# Designing a minibinder for a 5-formyltetrahydrofolate cyclo-ligase

The surface covered by this binder is mostly helical, with a tryptophan and other hydrophobic side chains set among charged and polar residues and bordered by short loops. It belongs to 5-formyltetrahydrofolate cyclo-ligase from an unclassified actinomycete. All structures and binding outcomes here are computed, and none is measured.

Target sequence: MSDETAKRTVADKSEVRARIRQQRHHRQQRNQRDNSDAAITAEVAERVAWWSMVRGAGVVAAFAATADEPATDALLVAIRDNSIRVLLPVIPEDETSQDLQWSPFIDLDDLVPGPHGIRHPVGPTYGPQALAGVDLMIVPALAVDTAGHRLGRGRGYYDRAIAHLRPDVPVIAWVWDDEVLAPGSFRVEDHDAPVTHVCTPRDGLRAAGGEVGQ

Starting binder, 67 residues: MNYTKEELDKVLSRLIRLVKKFSEWDDPEEREGAKRYIRRVLRDQLGIDDDEYLDELVERVMEEGSQ

The predicted pose of the binder on its target:
């Protein structure tokens, strides 16, 4: 009765990722019958845009959601319409590059599909040093825990991107409501970059970590 | 810049709606940020450059949005 706990491994993260992807598949089937993905996220898009504005953000890094992620189109438009610059990630075509590039969002109609179906602008791209000017960042994740640990797709793109932000820049994980997990639900590694906030369609925007509920 | 009463009333009404909807006055940083944002919108969208008048309008939006 002495060694009841084993440390979880990288394979455990793979099991959690697979479970979350299955949940997303089931949700997509239900949402097709409900016929309103954009309406599901409209309220939280307005909330985050409001928060960006009152914080005085000049530049926001966000993303163009894929079909299995909570939609971001309304969020991107709301932020841009309030004269805040929006940067979107571009996955480099060169296999030797490991870092996301960043490109200004102009309009939804200008977005083109890229690797993994991720839409991006056609304009110039900038390296990760562009993130030094970012005042707020909205990131995708497969899951997040209430302490702010984020489970990504396993490529480390956002962990490295977050490291380029100034220390006080808020980072918001943008996930479905059933993807907010208890701490300890997946292994956290030293190189994993935490988020400061969680935003979900039903429960809205709230702080992660130690001052939750203050 | 020139603005009409109708343009002013439209901008003020939108700002009051946002304050009512999203402001949590138990967070002083968000409240102060909202004042700065409102002031910037009034200056930038309507061309108001009188600081005392801007202060008056910001106070009006915050007060009406808190009700």
């Amino acid at each position: 009765m002495s060694d009841e706990t084993a440390k979880r491994t990288v394979a455990d993260k793979s099991e959690v990722r697979a479970r979350i992807r299955q949940q997303r598949h089931h949700r997509q089937q239900r949402n097709q019958r409900d016929n309103s993905d954009a309406a599901i996220t409209a309220e939280v898009a307005e909330r985050v845009a409001w928060w960006s504005m009152v914080r005085g953000a000049g530049v926001v890094a966000a993303f163009a959601a894929t079909a299995d992620e909570p939609a971001t189109d309304a969020l991107l438009v709301a932020i841009r319409d309030n004269s805040i610059r929006v940067l979107l990630p571009v996955i480099p075509e060169d296999e030797t590059s490991q870092d996301l590039q960043w490109s200004p969002f102009i309009d939804l109609d200008d977005l083109v599909p890229g690797p993994h179906g991720i839409r991006h602008p056609v304009g110039p791209t900038y390296g990760p040093q562009a993130l030094a000017g970012v005042d707020l960042m909205i990131v995708p994740a497969l899951a997040v825990d209430t302490a702010g640990h984020r489970l990504g797709r396993g490529r480390g793109y956002y962990d490295r991107a977050i490291a380029h932000l100034r220390p006080d820049v808020p980072v918001i994980a943008w996930v479905w409501d059933d993807e907010v997990l208890a701490p300890g639900s997946f292994r956290v590694e030293d190189h994993d970059a935490p988020v400061t906030h969680v935003c979900t369609p039903r429960d809205g925007l709230r702080a992660a970590g130690g001052e939750v509920g203050q | 810049m020139n603005y009409t009463k109708e343009e002013l009333d439209k901008v003020l009404s939108r700002l009051i709606r946002l304050v009512k909807k999203f402001s949590e006055w138990d967070d002083p940083e968000e409240r102060e940020g909202a004042k700065r944002y409102i002031r910037r919108v009034l200056r930038d969208q309507l061309g108001i450059d009188d600081d005392e008048y801007l202060d008056e309008l910001v106070e009006r939006v915050m007060e009406e949005g808190s009700q």

At the outset, binder residues Leu18, Val19, Phe22, Ala34 and Tyr37 gather around target Trp50. Binder Arg17 and Lys21 form salt bridges with target Glu46, and binder Glu30 forms one with target Arg47. Substitutions are always in the binder, and each design is built on and compared with the best one so far, called the baseline.

## Design 1

Does changing Leu18 to Pro disrupt association with the target?

Prediction: No, association is strongly promoted.

Position 18, in the first helix, rests against target Trp50 before and after. Proline often bends a helix, and its ring can stack against aromatics. Either might improve the fit, but the contacts alone do not explain the gain. Pro18 enters the baseline.

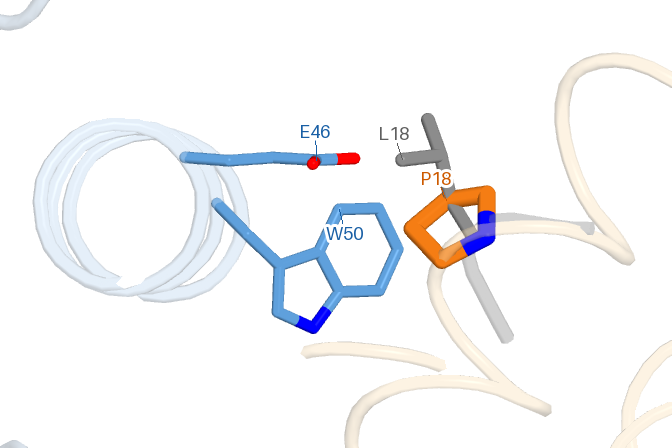
Leu18 to Pro near target Glu46 and Trp50, with the old side chain gray, the new one orange and target residues blue. Throughout, dashed lines are the polar contacts of just the one model drawn; the text follows the consensus of the predictions, so the two can differ.

## Design 2

What would you expect from Phe22 to His together with Arg40 to Pro?

Prediction: Expect much weaker binding.

Phe22, in the first helix, lies against target Glu46, Arg47 and Trp50, while Arg40, in the second, only grazes target Met53. The variant has no reliable pose. A more polar ring or a disturbed helix could be responsible, and both substitutions are dropped.

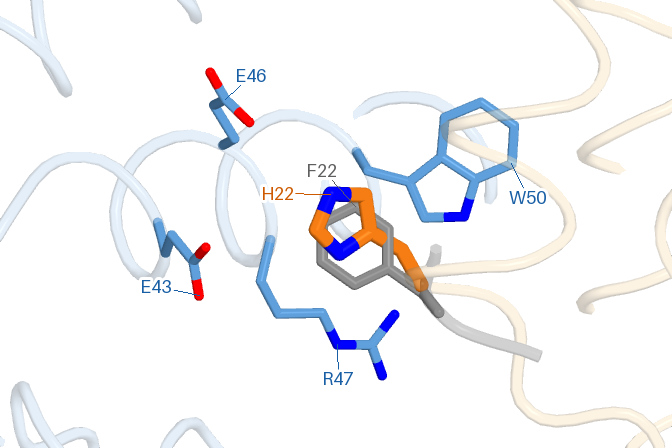
Phe22 to His with target Glu43, Glu46, Arg47 and Trp50.

## Design 3

Does Met62 to Arg leave affinity intact?

Prediction: No, affinity drops sharply.

Neither residue makes lasting target contact from this third-helix position, yet binder Ala34 and Tyr37 both lose touch with target Val54. The new charge may disturb how the binder's own helices pack. Met62 stays.

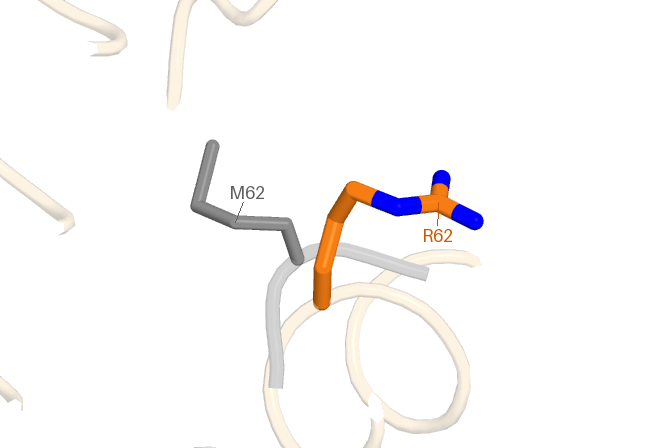
Met62 to Arg, with no target residue near enough to draw.

## Design 4

Would Val19 to Tyr hurt how the binder sticks?

Prediction: Yes, it is expected to hurt.

Both side chains reach target Trp50 from the first helix. The larger tyrosine gains no new partner and may fit less comfortably, so Val19 remains.

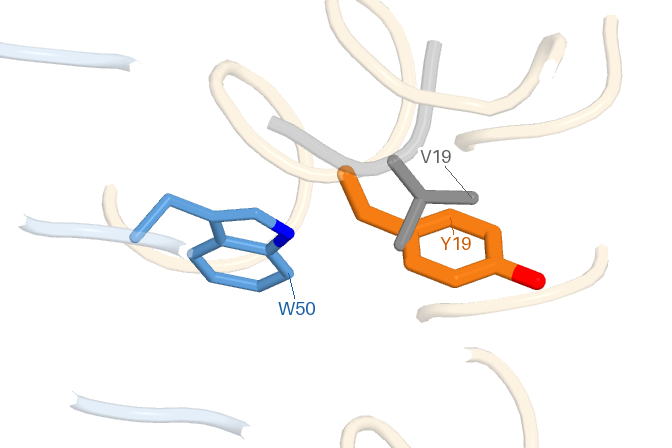
Val19 to Tyr beside target Trp50.

## Design 5

Following Glu30 to Leu, how does the binder compare with the baseline?

Prediction: It binds far worse.

From the second helix, Glu30 pairs with target Arg47 and leans on target Trp51. Leucine cannot form that salt bridge, which may be why the variant cannot be placed with confidence. Glu30 is retained.

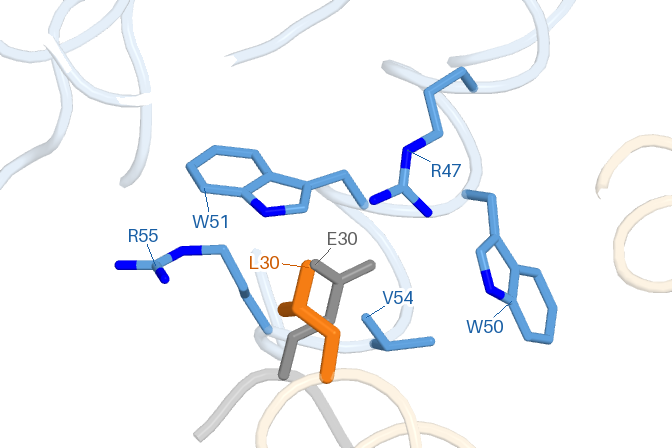
Glu30 to Leu among target Arg47, Trp50, Trp51, Val54 and Arg55.

## Design 6

Does combining Pro18 to Val with Val19 to Tyr disrupt association?

Prediction: Yes, association is severely disrupted.

Both positions touch target Trp50 in the baseline, and no dependable pose survives their replacement. Tyr19 alone was less damaging, which suggests that losing the proline adds to the harm. The baseline stands.

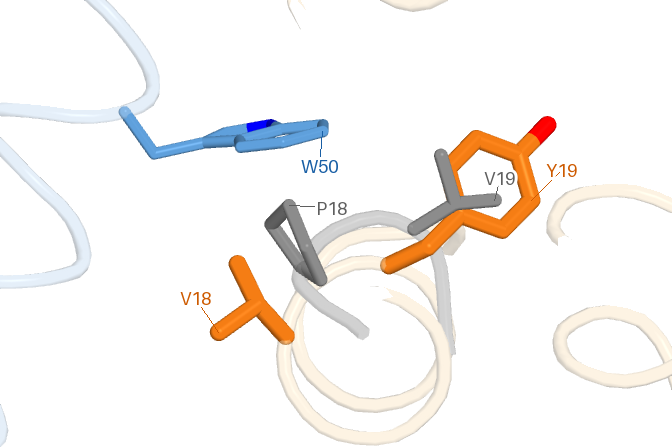
Pro18 to Val and Val19 to Tyr beside target Trp50.

## Design 7

What would you expect if Arg17 to Leu and Tyr37 to Lys were applied together?

Prediction: Expect a large loss of binding.

In this baseline, first-helix Arg17 only brushes target Glu46, while second-helix Tyr37 covers target Trp50, Met53 and Val54. The variant's placement is uncertain. A charge may sit badly on that hydrophobic patch, though the two effects cannot be separated. Neither substitution is kept.

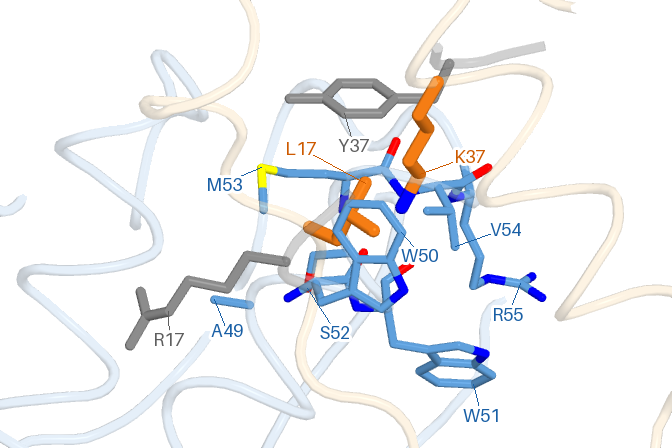
Tyr37 to Lys and Arg17 to Leu, overlaid on the earlier pose, with target residues including Trp50, Met53 and Val54.

## Design 8

Is affinity preserved after Phe22 to Leu?

Prediction: No, it falls steeply.

Leucine is still hydrophobic, yet no convincing pose emerges. Phenylalanine's broad, nonpolar ring probably spans target Glu46, Arg47 and Trp50 in a way leucine cannot, a reading that also fits the histidine variant. Phe22 stays.

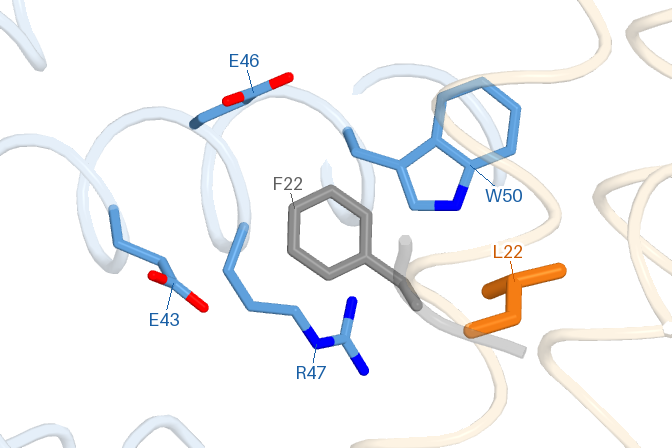
Phe22 to Leu, overlaid on the earlier pose, with target Glu43, Glu46, Arg47 and Trp50.

## Design 9

Would Glu30 to Ile plus Arg40 to His hurt binding?

Prediction: Yes, it should hurt badly.

The pair replaces the partner of target Arg47 and a side chain that skims target Met53, leaving no trustworthy pose. This echoes Glu30 to Leu, although His40 may contribute. Both are discarded.

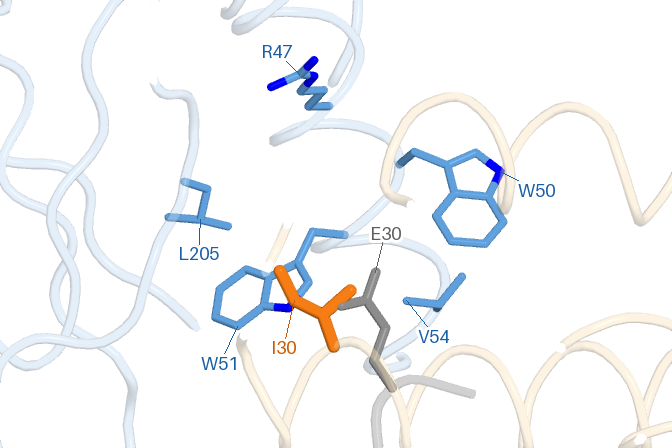
Glu30 to Ile among target Arg47, Trp50, Trp51, Val54 and Leu205.

## Design 10

With Glu24 to Asp and Trp25 to Lys, how does the binder compare with the baseline?

Prediction: It binds better.

Both sit in the loop after the first helix. Position 24 has no persistent target contact either way, and Lys25 gives up the tryptophan's packing against target Arg47 and Leu205. The contacts do not account for the gain, though a more polar loop might settle more easily. Both substitutions join the baseline.

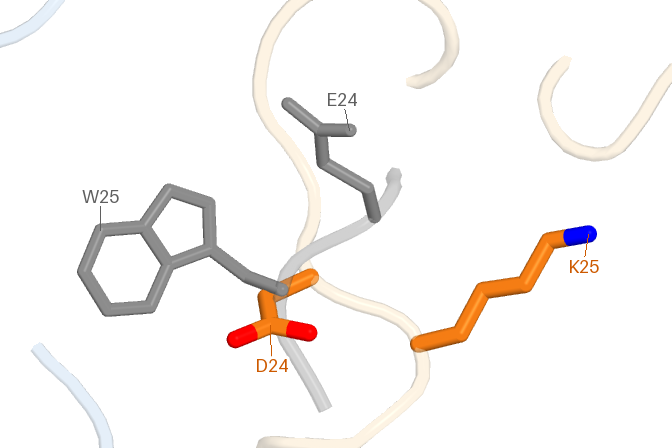
Trp25 to Lys and Glu24 to Asp, with the old binder overlaid on the new pose and no target residue close enough to draw.

## Design 11

Does Ala34 to Leu disrupt association?

Prediction: Yes, association is greatly weakened.

Ala34 sits against target Val54 from the second helix. With leucine, the binder finds no clear position, plausibly because the gap only accommodates a small side chain. Ala34 remains.

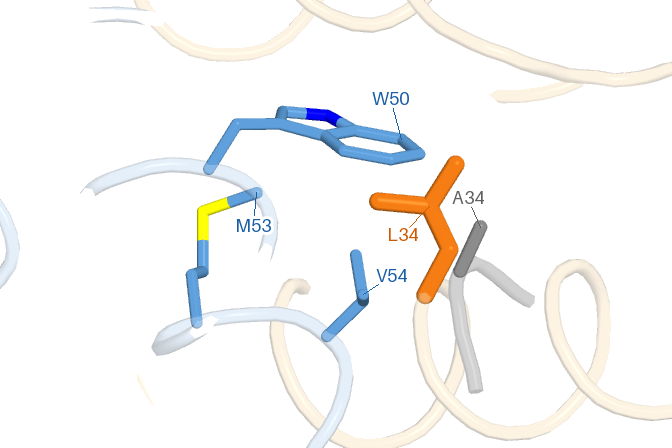
Ala34 to Leu near target Trp50, Met53 and Val54.

## Design 12

What would you expect from Lys21 to Trp?

Prediction: Expect far weaker binding.

Lys21, in the first helix, lies along target Glu43 and forms a salt bridge with target Glu46. Tryptophan holds neither contact, suggesting that this acidic patch prefers a flexible, positive side chain. Lys21 is kept.

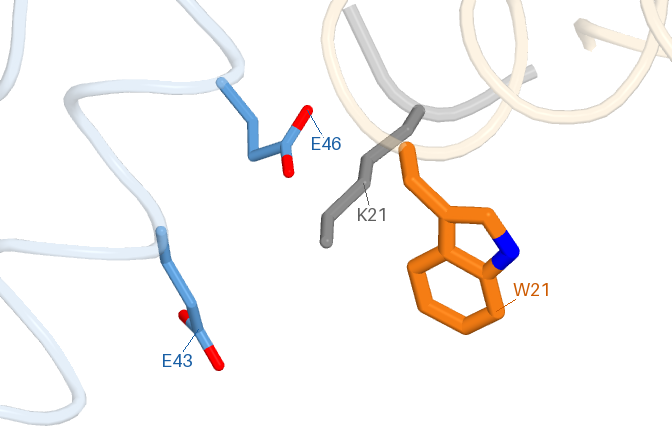
Lys21 to Trp beside target Glu43 and Glu46.

## Design 13

Does Gly33 to Leu with Tyr37 to Leu leave affinity intact?

Prediction: No, affinity drops substantially.

In the second helix, Leu33 presses on target Val54, which glycine hardly reached. Leu37 still covers target Trp50, Met53 and Val54 but lacks the hydrogen bond that Tyr37 makes to target Asn82 in this baseline. Binder Ala34 also loses Val54. Crowding, the missing bond or both could matter, and neither substitution is adopted.

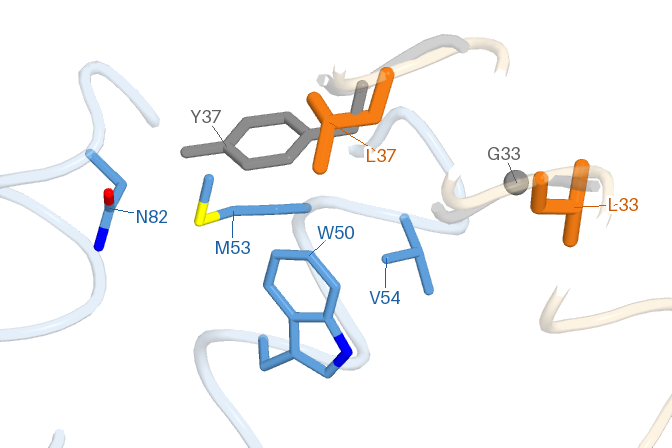
Tyr37 to Leu and Gly33 to Leu with target Trp50, Met53, Val54 and Asn82.

## Design 14

Would Tyr37 to Phe hurt how the binder sticks?

Prediction: Yes, it is expected to weaken binding.

The ring keeps its hydrophobic partners, but without the hydroxyl it cannot bond to target Asn82. That bond seems to help while a bulky ring occupies this spot. The baseline is unchanged.

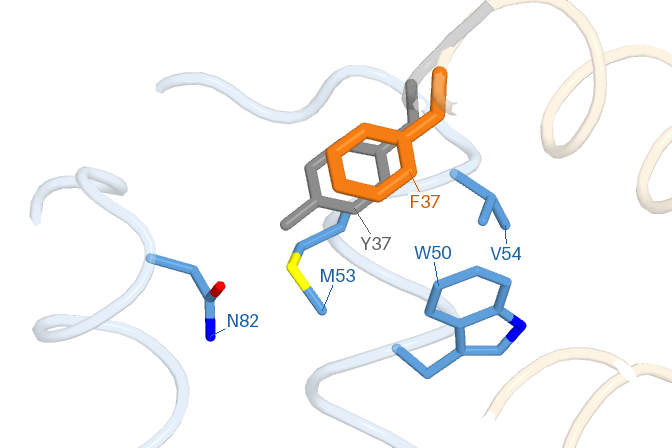
Tyr37 to Phe with target Trp50, Met53, Val54 and Asn82.

## Design 15

Following Tyr37 to Gly, how does the binder compare with the baseline?

Prediction: It binds far better.

Glycine surrenders the ring's packing and the bond to target Asn82, merely brushing target Met53, and the binder shifts. Binder Arg14 now lies against target Asp81 and hydrogen-bonds to its backbone, while binder Ser23 meets target Trp50. Binder Glu30 loses its salt bridge to target Arg47, and binder Ala34 leaves target Val54.

Removing the side chain apparently allows a better seating that the bulkier replacements did not. Gly37 is carried forward.

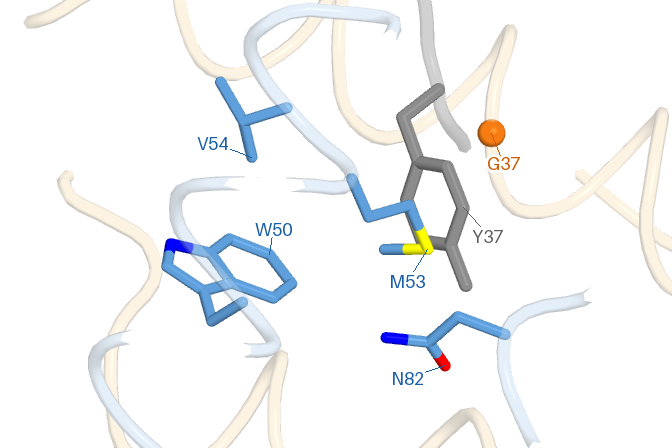
Tyr37 to Gly with target Trp50, Met53, Val54 and Asn82.

## Design 16

Does Arg17 to Gln together with Gln45 to Glu disrupt association?

Prediction: No, association is about the same.

Gln17 loses the salt bridge that Arg17 makes with target Glu46 in this baseline. In the second helix, Gln45 hydrogen-bonds to target Ser83 and the backbone of target Asp81, whereas Glu45 only grazes Asp81. The contacts do not show why these losses cost so little. With no clear gain, the baseline stands.

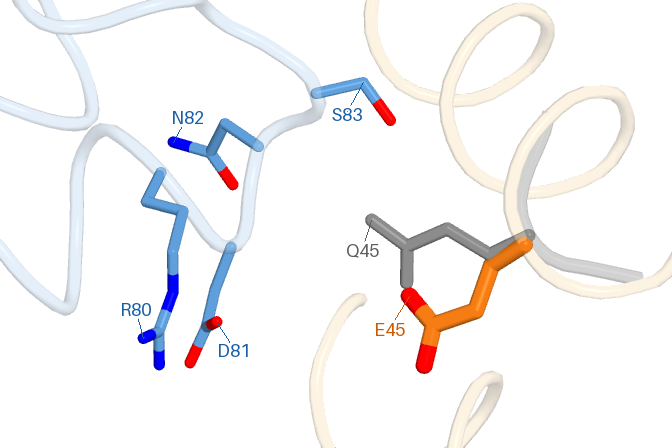
Gln45 to Glu near target Arg80, Asp81, Asn82 and Ser83.

## What this target wants from a binder

The best overall is design 15, carrying Leu18 to Pro, Glu24 to Asp, Trp25 to Lys and Tyr37 to Gly. It has a confidently modelled interface and is predicted to bind far better than the starting binder.

Final sequence: MNYTKEELDKVLSRLIRPVKKFSDKDDPEEREGAKRGIRRVLRDQLGIDDDEYLDELVERVMEEGSQ

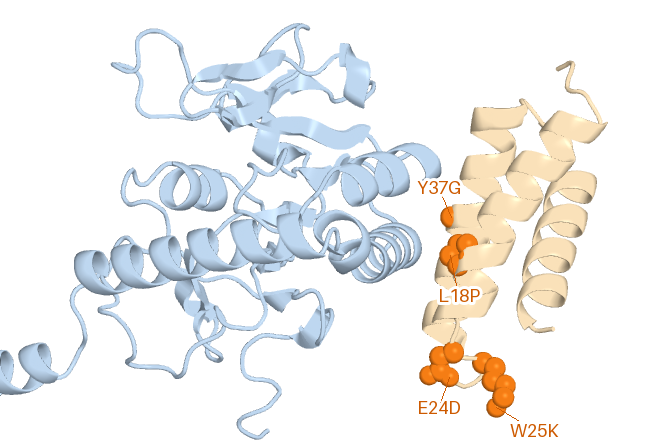
The final complex, with the target pale blue, the binder pale orange and side chains that differ from the start as orange spheres.

The predictions favor a close fit around target Trp50, supplied by binder Pro18, Val19, Phe22, Ser23, Glu30 and Ala34. They prefer proline at 18, an aromatic phenylalanine at 22, compact side chains at 19 and 34, and glycine at 37. Asp24 and Lys25 are favored as a pair in the loop.

Positive charge suits binder position 21, where lysine ends up bridging target Glu43 and Glu46. Along the edge of the site, binder Arg14 and Gln45 bond to the backbone of target Asp81, and binder Arg40 to that of target Ala57. Binder Val41 and Asp44 rest on target Asn82 and Ser83, respectively. Arg17 and Gln45 appear more forgiving, at least when replaced together.

The predictions argue against bulk at binder positions 19 and 34, tryptophan at 21, leucine at 22 and arginine in place of Met62, even though that residue lies off the interface. Hydrophobic replacements for Glu30 are also disfavored, although they were tried only before the pose shifted.